Biochemist: The target is a CheW-like domain-containing protein from Cyanobacteriota, possibly just one domain of it, and the binder is a 93-residue minibinder.

Target: MNQNSPPVGEKFLRFQLGEEGIALLPLNVIKQVMQVSVAEILTVPQMPACVLGIYNWRGEMLWMVDIGKFMGFPDLTTSVTDNVMAIAIQVQEQYLGIVVQQINDIELHDLNQINMPSLGLFSPEILPYLEGYLIGADKEVLMVLNGEAIAQAPLWQLNR

Starting binder: MKEELLEKIKEYRELAKKYNKKEAIKKIFEFIKELIEELLEKFKNKEVEKLKKWFDKVYDLYFGKNVKMTKMSYQIIVETYANILEEIIEKNE

Computed backbone of the complex, before any changes:
């Protein structure tokens, strides 16, 4: 019987932010990956452009944020769509909808290999919202997102 | 008159700092509804009409469709309303 044990590590969902950003979220904070009709998102006035609005998710208000736009990645300009891809994540006792360009695959990564992010590699718009980064098999940079940092970002707390 | 409306915003902000149960949310939403109606009567203002339309949708989502309001949602919605209403009152006579 030739059966390999999986390597030590955690499962991550890989997804795209804009054209060039590649991001990861730990699978253990993800509650659902879903396609959502834009018409079902209730826009909220005076929120930053990255905040799409409120979605009725399982009888609960879920805030939907275009995470690529929030972090300063260019939009896909060819995308005129009635639907968006979203990742519902749990942050402590609350939920947040991460709207993304494209959902890729599930990957295993060793937590001990996550590198500390730096201004030399990441812009000030990105850096506060990273747990760190990894280097993929094809030498690509994989941004490990920090859901708590995103949920506590200033964009949710309007200035007076 | 303007001072009276701004005082109502202060009351609203104090009430809105609490998140505990559905009764508090209902009280906040009724306060907002009354204030928006008052502003519509006093000011013929496109911004107030737009705010009412948006508020009616949030109201229906919570009370009509029985969608649960999380702590995060409560805090954002309540602060957003306070800021918009205050701006409208400050800009209008």
């Amino acid at each position: 019987m030739n059966q390999n044990s999986p390597p030590v590590g955690e499962k991550f969902l890989r997804f795209q932010l804009g054209e060039e950003g590649i991001a990861l979220l730990p699978l253990n904070v993800i509650k659902q990956v879903m396609q959502v009709s834009v018409a079902e998102i209730l826009t909220v006035p005076q929120m930053p452009a990255c905040v799409l609005g409120i979605y009725n998710w399982r009888g609960e208000m879920l805030w939907m944020v275009d995470i690529g736009k929030f972090m300063g990645f260019p939009d896909l300009t060819t995308s005129v769509t009635d639907n968006v891809m979203a990742i519902a994540i749990q942050v402590q006792e609350q939920y947040l909808g991460i709207v993304v360009q494209q959902i890729n695959d599930i990957e295993l990564h060793d937590l001990n290999q996550i590198n500390m992010p730096s201004l030399g590699l990441f812009s000030p718009e990105i850096l506060p919202y990273l747990e760190g980064y990894l280097i993929g098999a094809d030498k690509e940079v994989l941004m490990v997102l920090n859901g708590e940092a995103i949920a506590q970002a200033p964009l949710w707390q309007l200035n007076r | 008159m303007k001072e009276e409306l701004l005082e109502k915003i202060k009351e609203y902000r104090e009430l809105a700092k609490k998140y505990n149960k559905k009764e508090a949310i209902k009280k906040i939403f009724e306060f907002i509804k009354e204030l928006i109606e008052e502003l519509l009567e006093k000011f013929k203002n496109k911004e107030v009409e737009k705010l009412k339309k948006w508020f009616d949708k949030v109201y229906d989502l919570y009370f009509g469709k029985n969608v649960k309001m999380t702590k995060m949602s409560y805090q954002i919605i309540v602060e957003t309303y306070a800021n918009i209403l205050e701006e409208i009152i400050e800009k209008n006579e």

Where do they meet?

Structural biologist: The binder's third and fourth helices and their connecting loop cover the target's Leu42 to Met47 loop, its Ile54 to Trp63 stretch, and Trp156 and Leu158 near its end. Every structure and outcome here is a prediction, with no measured affinity behind it.

Biochemist: Take threonine 80 to valine, in the fourth helix, where the threonine touches target Leu158. Is it correct that this variant outperforms the start?

Structural biologist: Correct, as predicted, and it becomes the best design so far. Val80 keeps Leu158 and adds target Val44 and Pro45, although binder Met72 loses a backbone hydrogen bond to target Gln94. Swapping a hydroxyl for a methyl probably suits these nonpolar neighbours.

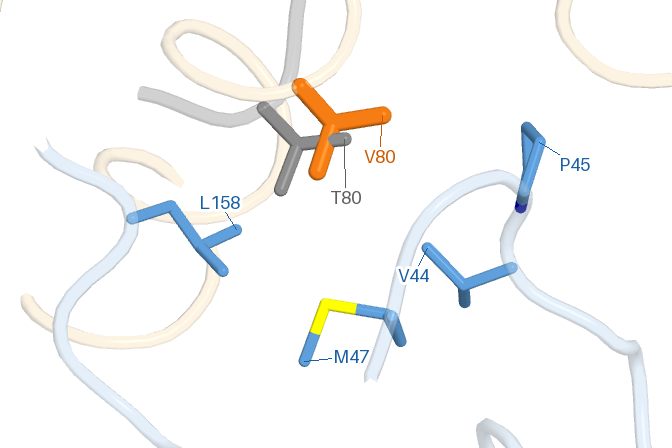
Threonine 80 to valine near target Val44, Pro45, Met47 and Leu158, with the old side chain gray, the new one orange and target residues blue. In every panel, a dashed line is a polar contact in that particular model; the discussion ignores those that don't recur across predictions.

Biochemist: Does valine 67 to histidine weaken the interaction? This loop valine rests against target Asn56, Gly59, Glu60 and Met61.

Structural biologist: Yes, the predicted loss is large, so valine stays. His67 hydrogen-bonds to Asn56 but leaves Glu60 and Met61. A polar ring seems a poor substitute for compact packing.

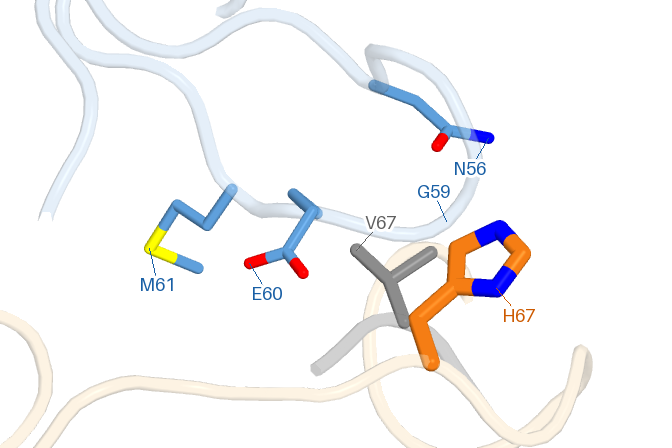
Valine 67 to histidine beside target Asn56, Gly59, Glu60 and Met61.

Biochemist: Would glutamate 87 to valine gain or lose affinity? The glutamate, in the fourth helix, hydrogen-bonds to target Gln46.

Structural biologist: It is predicted to lose, and is dropped. Val87 makes no lasting target contact, and binder Val80 slips off target Val44 and Pro45. The hydrogen bond, which valine's side chain cannot form, may steady this end of the helix.

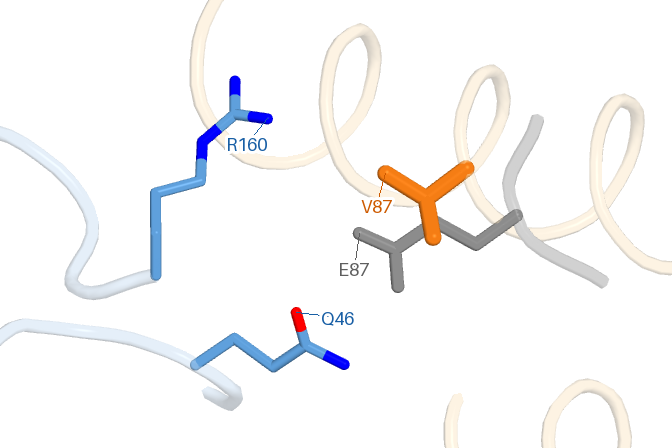
Glutamate 87 to valine near target Gln46 and Arg160.

Biochemist: How do you rate glutamate 79 to lysine? In the same helix, this glutamate lies against target Leu158.

Structural biologist: Positive, by prediction, so it joins Val80 in the best design so far. Lys79 keeps that contact and hydrogen-bonds to the Leu158 backbone. Its amine can donate to a carbonyl, as a carboxylate cannot, which plausibly explains the gain.

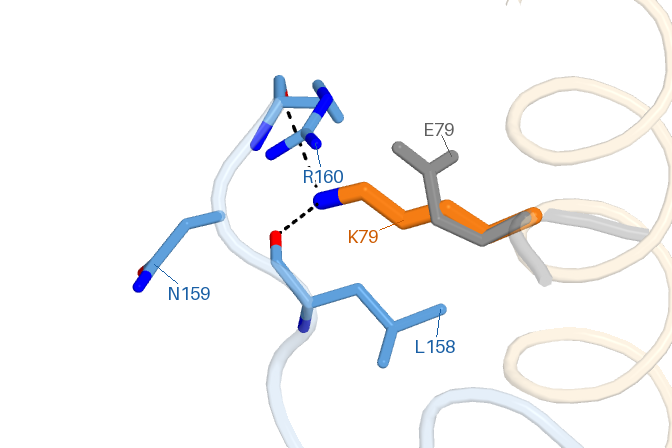
Glutamate 79 to lysine near target Leu158, Asn159 and Arg160.

Biochemist: What follows from valine 67 to phenylalanine, at the loop position touching target Asn56 and Gly59 to Met61?

Structural biologist: Decline, a steep one in the prediction, so valine remains. Phe67 reaches the same residues, but binder Lys68 loses its backbone hydrogen bond to target Met61, and binder Thr70 leaves target Glu60. The ring probably pushes the loop out of place.

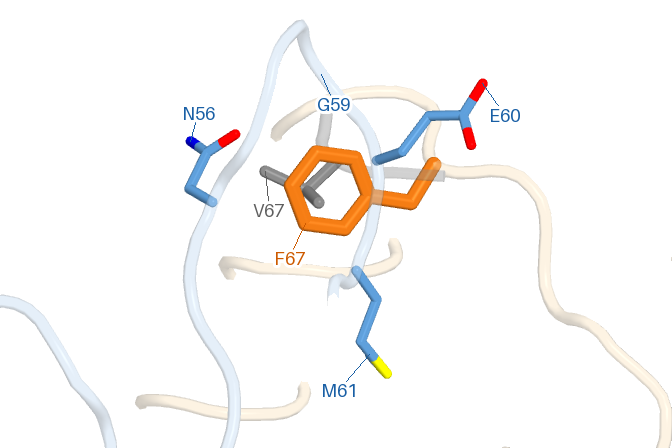
Valine 67 to phenylalanine beside target Asn56, Gly59, Glu60 and Met61.

Biochemist: Now lysine 57 to arginine, valine 67 to tyrosine, serine 73 to valine and lysine 79 to alanine, together. On the target, the old residues respectively touch Leu42, the Asn56 to Met61 turn, Met61 and Trp63, and Leu158. Does this variant outperform the best design so far?

Structural biologist: No, it is predicted to be far worse and is discarded. No reliable bound arrangement emerges. Another ring at 67 is suspect, as is losing the hydrogen bonds from 73 and 79, but no edit can be singled out.

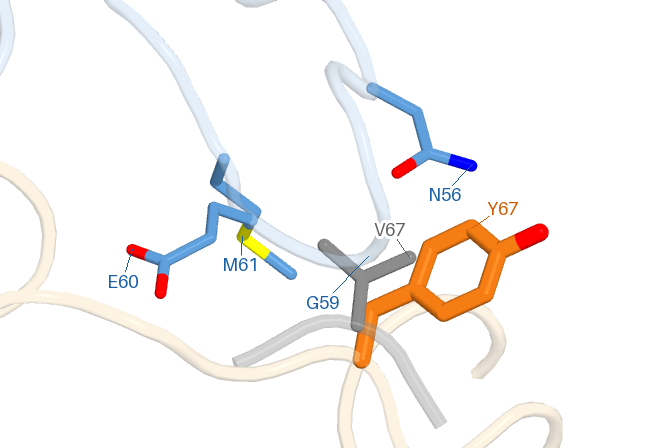
Valine 67 to tyrosine, with target Asn56, Gly59, Glu60 and Met61.

Biochemist: Does valine 80 to methionine weaken the interaction? The valine currently touches target Val44 and Leu158.

Structural biologist: Yes, modelled binding weakens, and valine is kept. Met80 retains Leu158 but trades Val44 for Pro45. Being nonpolar is apparently insufficient here, and a short, branched shape seems to fit better.

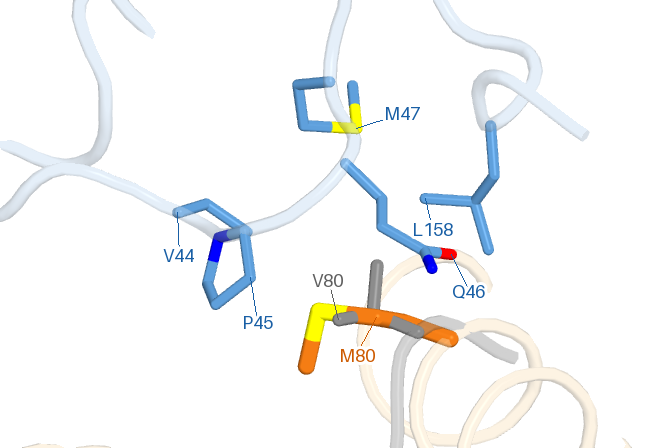
Valine 80 to methionine near target Val44, Pro45, Gln46, Met47 and Leu158.

Biochemist: Assess tyrosine 62 to phenylalanine, lysine 68 to leucine, methionine 72 to alanine and isoleucine 76 to methionine, combined. Tyr62 grazes target Met61, and Lys68 bonds backbone to backbone with target Gly59 and Met61. Met72 and Ile76 both meet target Trp63 and Trp156, and Ile76 also meets Met47.

Structural biologist: They are expected to lose affinity, and none is kept. Phe62 spreads over target Leu42, Ile54 to Asn56 and Met61, and Leu68 preserves the backbone bonds. But Ala72 leaves both tryptophans and Met76 leaves Trp156. That lost packing may be the cost, though the edits aren't tested separately.

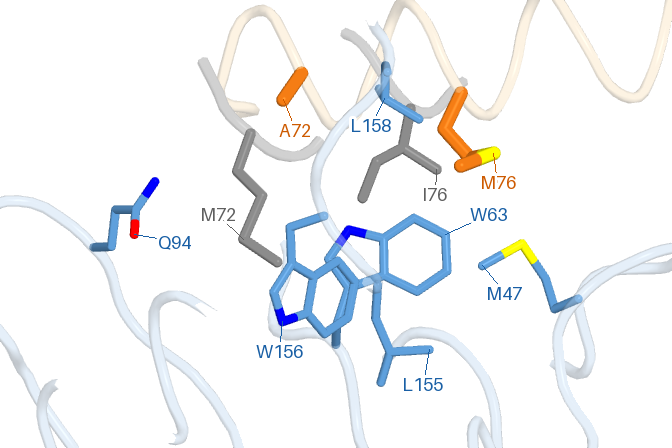
Isoleucine 76 to methionine and methionine 72 to alanine near target Met47, Trp63, Gln94, Leu155, Trp156 and Leu158.

Biochemist: How would you rate leucine 61 to phenylalanine? This third-helix leucine contacts target Met61.

Structural biologist: Negative, in the prediction, so leucine stays. Phe61 adds target Leu42, Ile54, Tyr55 and Asn56, while binder Val67 loses target Gly59 and binder Met72 loses target Trp63. The extra bulk may unseat its neighbours.

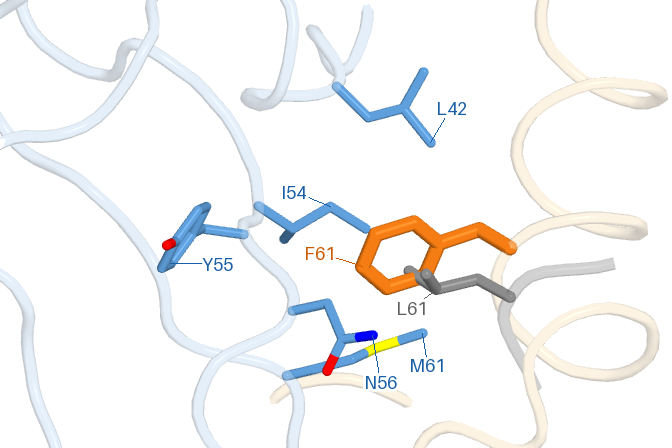
Leucine 61 to phenylalanine near target Leu42, Ile54, Tyr55, Asn56 and Met61.

Biochemist: Give me a word for leucine 39 to alanine, tryptophan 54 to phenylalanine, valine 58 to isoleucine and methionine 72 to phenylalanine, together. Leu39, in the second helix, has no regular target contact. In the third, Trp54 hydrogen-bonds to the target's Thr43 backbone and covers its Val44 and Pro45, while Val58 touches its Leu42. Met72 meets target Trp63 and Trp156.

Structural biologist: Improvement, a large predicted one, making this the best design so far. Ala39 stays out of contact. Phe54 gives up the hydrogen bond but adds target Leu42, Ile58 adds target Met61, and Phe72 keeps both tryptophans and adds target Gln94. Binder Glu86 and Glu90 also form salt bridges with target Arg160. Better nonpolar fit and charge pairing could both contribute, but the credit belongs to the set.

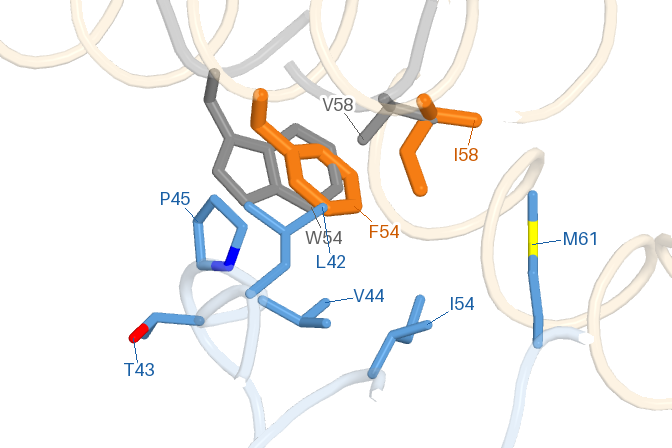
Tryptophan 54 to phenylalanine and valine 58 to isoleucine near target Leu42, Thr43, Val44, Pro45, Ile54 and Met61.

Biochemist: Does asparagine 83 to tyrosine outperform that design? The asparagine, in the fourth helix, lies against target Arg160.

Structural biologist: No, it underperforms in the prediction and is set aside. Tyr83 touches target Gln46 instead, and binder Lys79 loses its packing against target Leu158. A small polar residue probably accommodates the target's tail better.

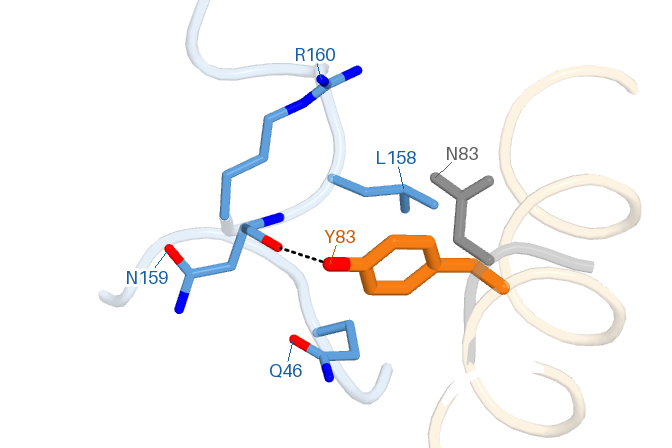
Asparagine 83 to tyrosine near target Gln46, Leu158, Asn159 and Arg160.

Biochemist: Does serine 73 to tyrosine weaken the interaction? Early in the fourth helix, the serine touches and hydrogen-bonds to target Trp63.

Structural biologist: Yes, predicted binding falls sharply, so serine stays. Tyr73 contacts target Met61, Leu62 and Trp63 and hydrogen-bonds to the backbones of Trp63 and Tyr95, while binder Ile77 loses Trp63. Despite the added contacts, I suspect the ring is too large for the helix to sit properly.

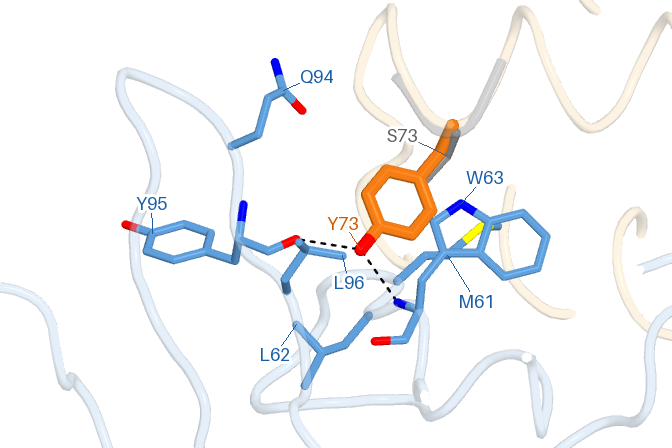
Serine 73 to tyrosine near target Met61, Leu62, Trp63, Gln94, Tyr95 and Leu96.

Biochemist: Would lysine 18 to valine gain or lose affinity? This loop lysine has no lasting contact with the target.

Structural biologist: Likely neither. Predicted affinity holds, and the edit isn't adopted. Val18 is also clear of the target. Binder Asn83 gains a backbone hydrogen bond to target Arg160, without evident benefit.

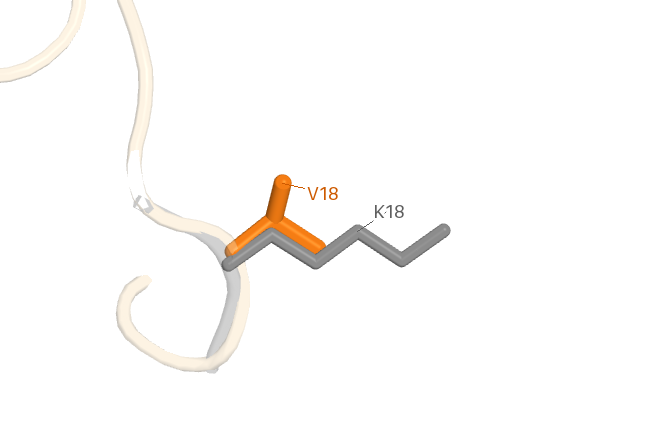
Lysine 18 to valine, with no target residue close enough to draw.

Biochemist: Rate methionine 69 to tyrosine, threonine 70 to serine, serine 73 to methionine and isoleucine 76 to methionine, as a set. On the target, Met69 touches Met61, Thr70 hydrogen-bonds to Gln94, Ser73 bonds to Trp63, and Ile76 meets Met47, Trp63 and Trp156.

Structural biologist: Strongly negative, as computed, and all are dropped. The binder finds no dependable placement, so there are no new contacts to interpret. Crowding at 73 would fit the tyrosine result, but the other edits could also be responsible.

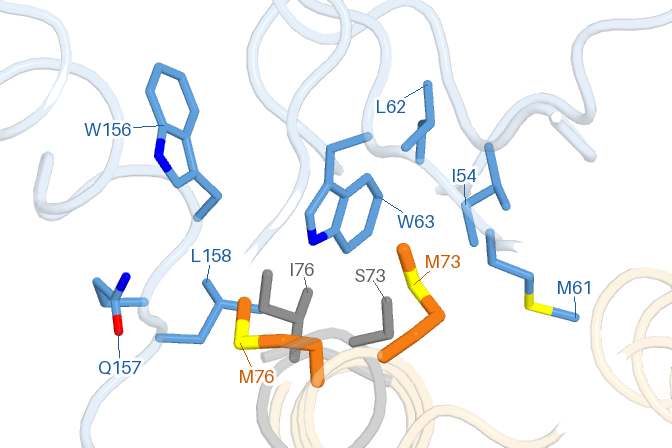
Isoleucine 76 to methionine and serine 73 to methionine, with target Ile54, Met61, Leu62, Trp63, Trp156, Gln157 and Leu158.

Biochemist: A verdict on valine 67 to alanine, where the valine still touches target Asn56, Gly59, Glu60 and Met61?

Structural biologist: Decline, predicted to be milder than with the rings, and valine is retained. Ala67 reaches only Met61. Valine seems large enough to fill this spot without crowding the loop.

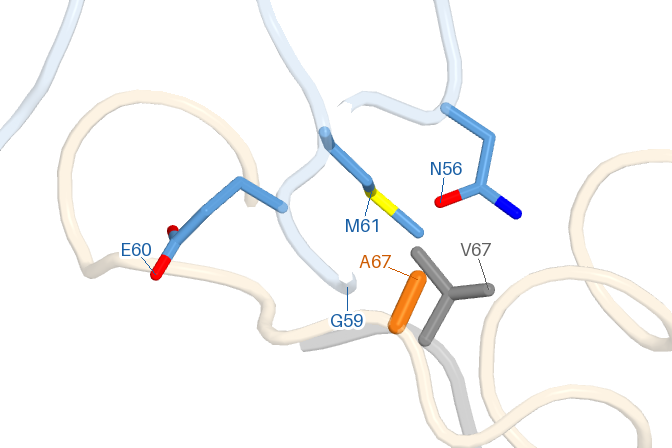
Valine 67 to alanine beside target Asn56, Gly59, Glu60 and Met61.

Biochemist: Does lysine 50 to glutamate outperform the best design so far? This third-helix lysine makes no consistent target contact.

Structural biologist: No, predicted binding is on par, and lysine stays. Glu50 finds no partner either, which probably explains why reversing the charge matters so little.

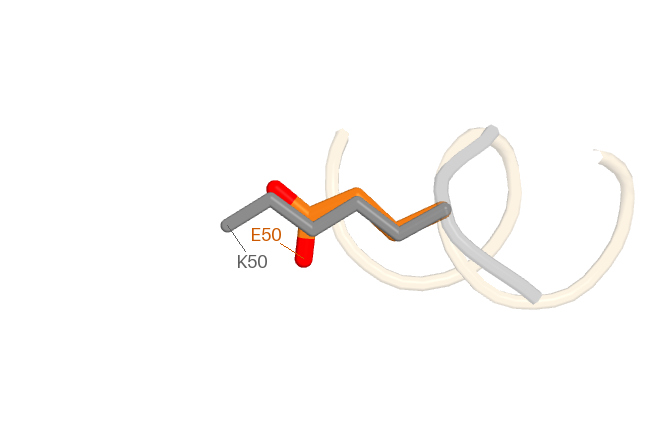
Lysine 50 to glutamate, with no target residue close enough to draw.

Biochemist: Does lysine 91 to glutamate weaken the interaction? The lysine, late in the fourth helix, isn't regularly touching the target.

Structural biologist: No, the modelled interaction is essentially unaffected, and the edit isn't kept. Glu91 also stays out of contact, so added negative charge seems of little use without a partner.

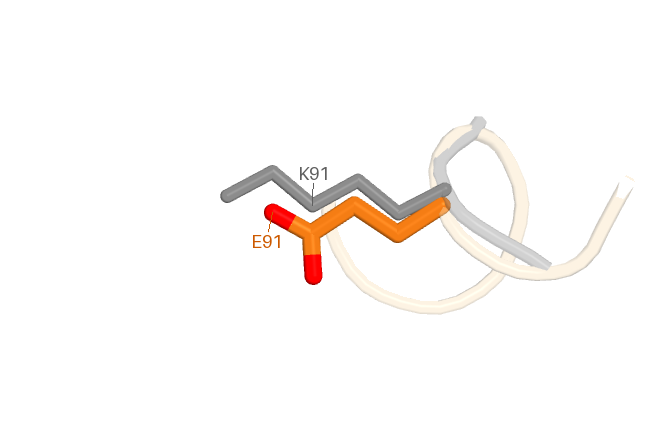
Lysine 91 to glutamate, with no target residue close enough to draw.

Biochemist: Which design is best overall?

Structural biologist: The one carrying Ala39, Phe54, Ile58, Phe72, Lys79 and Val80. It is predicted to bind far better than the start, with a confidently modelled interface.

Final binder: MKEELLEKIKEYRELAKKYNKKEAIKKIFEFIKELIEEALEKFKNKEVEKLKKFFDKIYDLYFGKNVKMTKFSYQIIVKVYANILEEIIEKNE

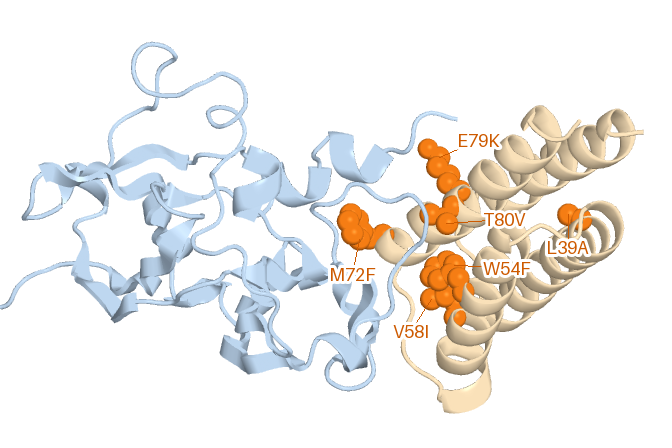
The final complex, with the target pale blue, the binder pale orange and side chains that differ from the start as orange spheres.

Biochemist: So what does this target want from a binder?

Structural biologist: The predictions favor well-fitted nonpolar side chains at the centre. Binder Phe54, Ile58 and Val80 cover the target's Leu42, Val44 and Pro45 patch, and binder Phe72 and Ile76 meet its Trp63 and Trp156, though the two phenylalanines and Ile58 are supported only as part of a set. The binder's loop does best with valine at 67, next to the backbone bonds from 68 to target Gly59 and Met61.

They also favor specific polar partners: a small Ser73 for target Trp63, Lys79 for the target backbone around Gln157 and Leu158, Glu87 for target Gln46, and Asn83, Glu86 and Glu90 beside target Arg160. They disfavor rings at binder positions 61, 67, 73 and 83, alanine at 67, methionine at 80 and valine at 87. Extra contacts from a bulkier side chain tend to come at the expense of its neighbours' fit.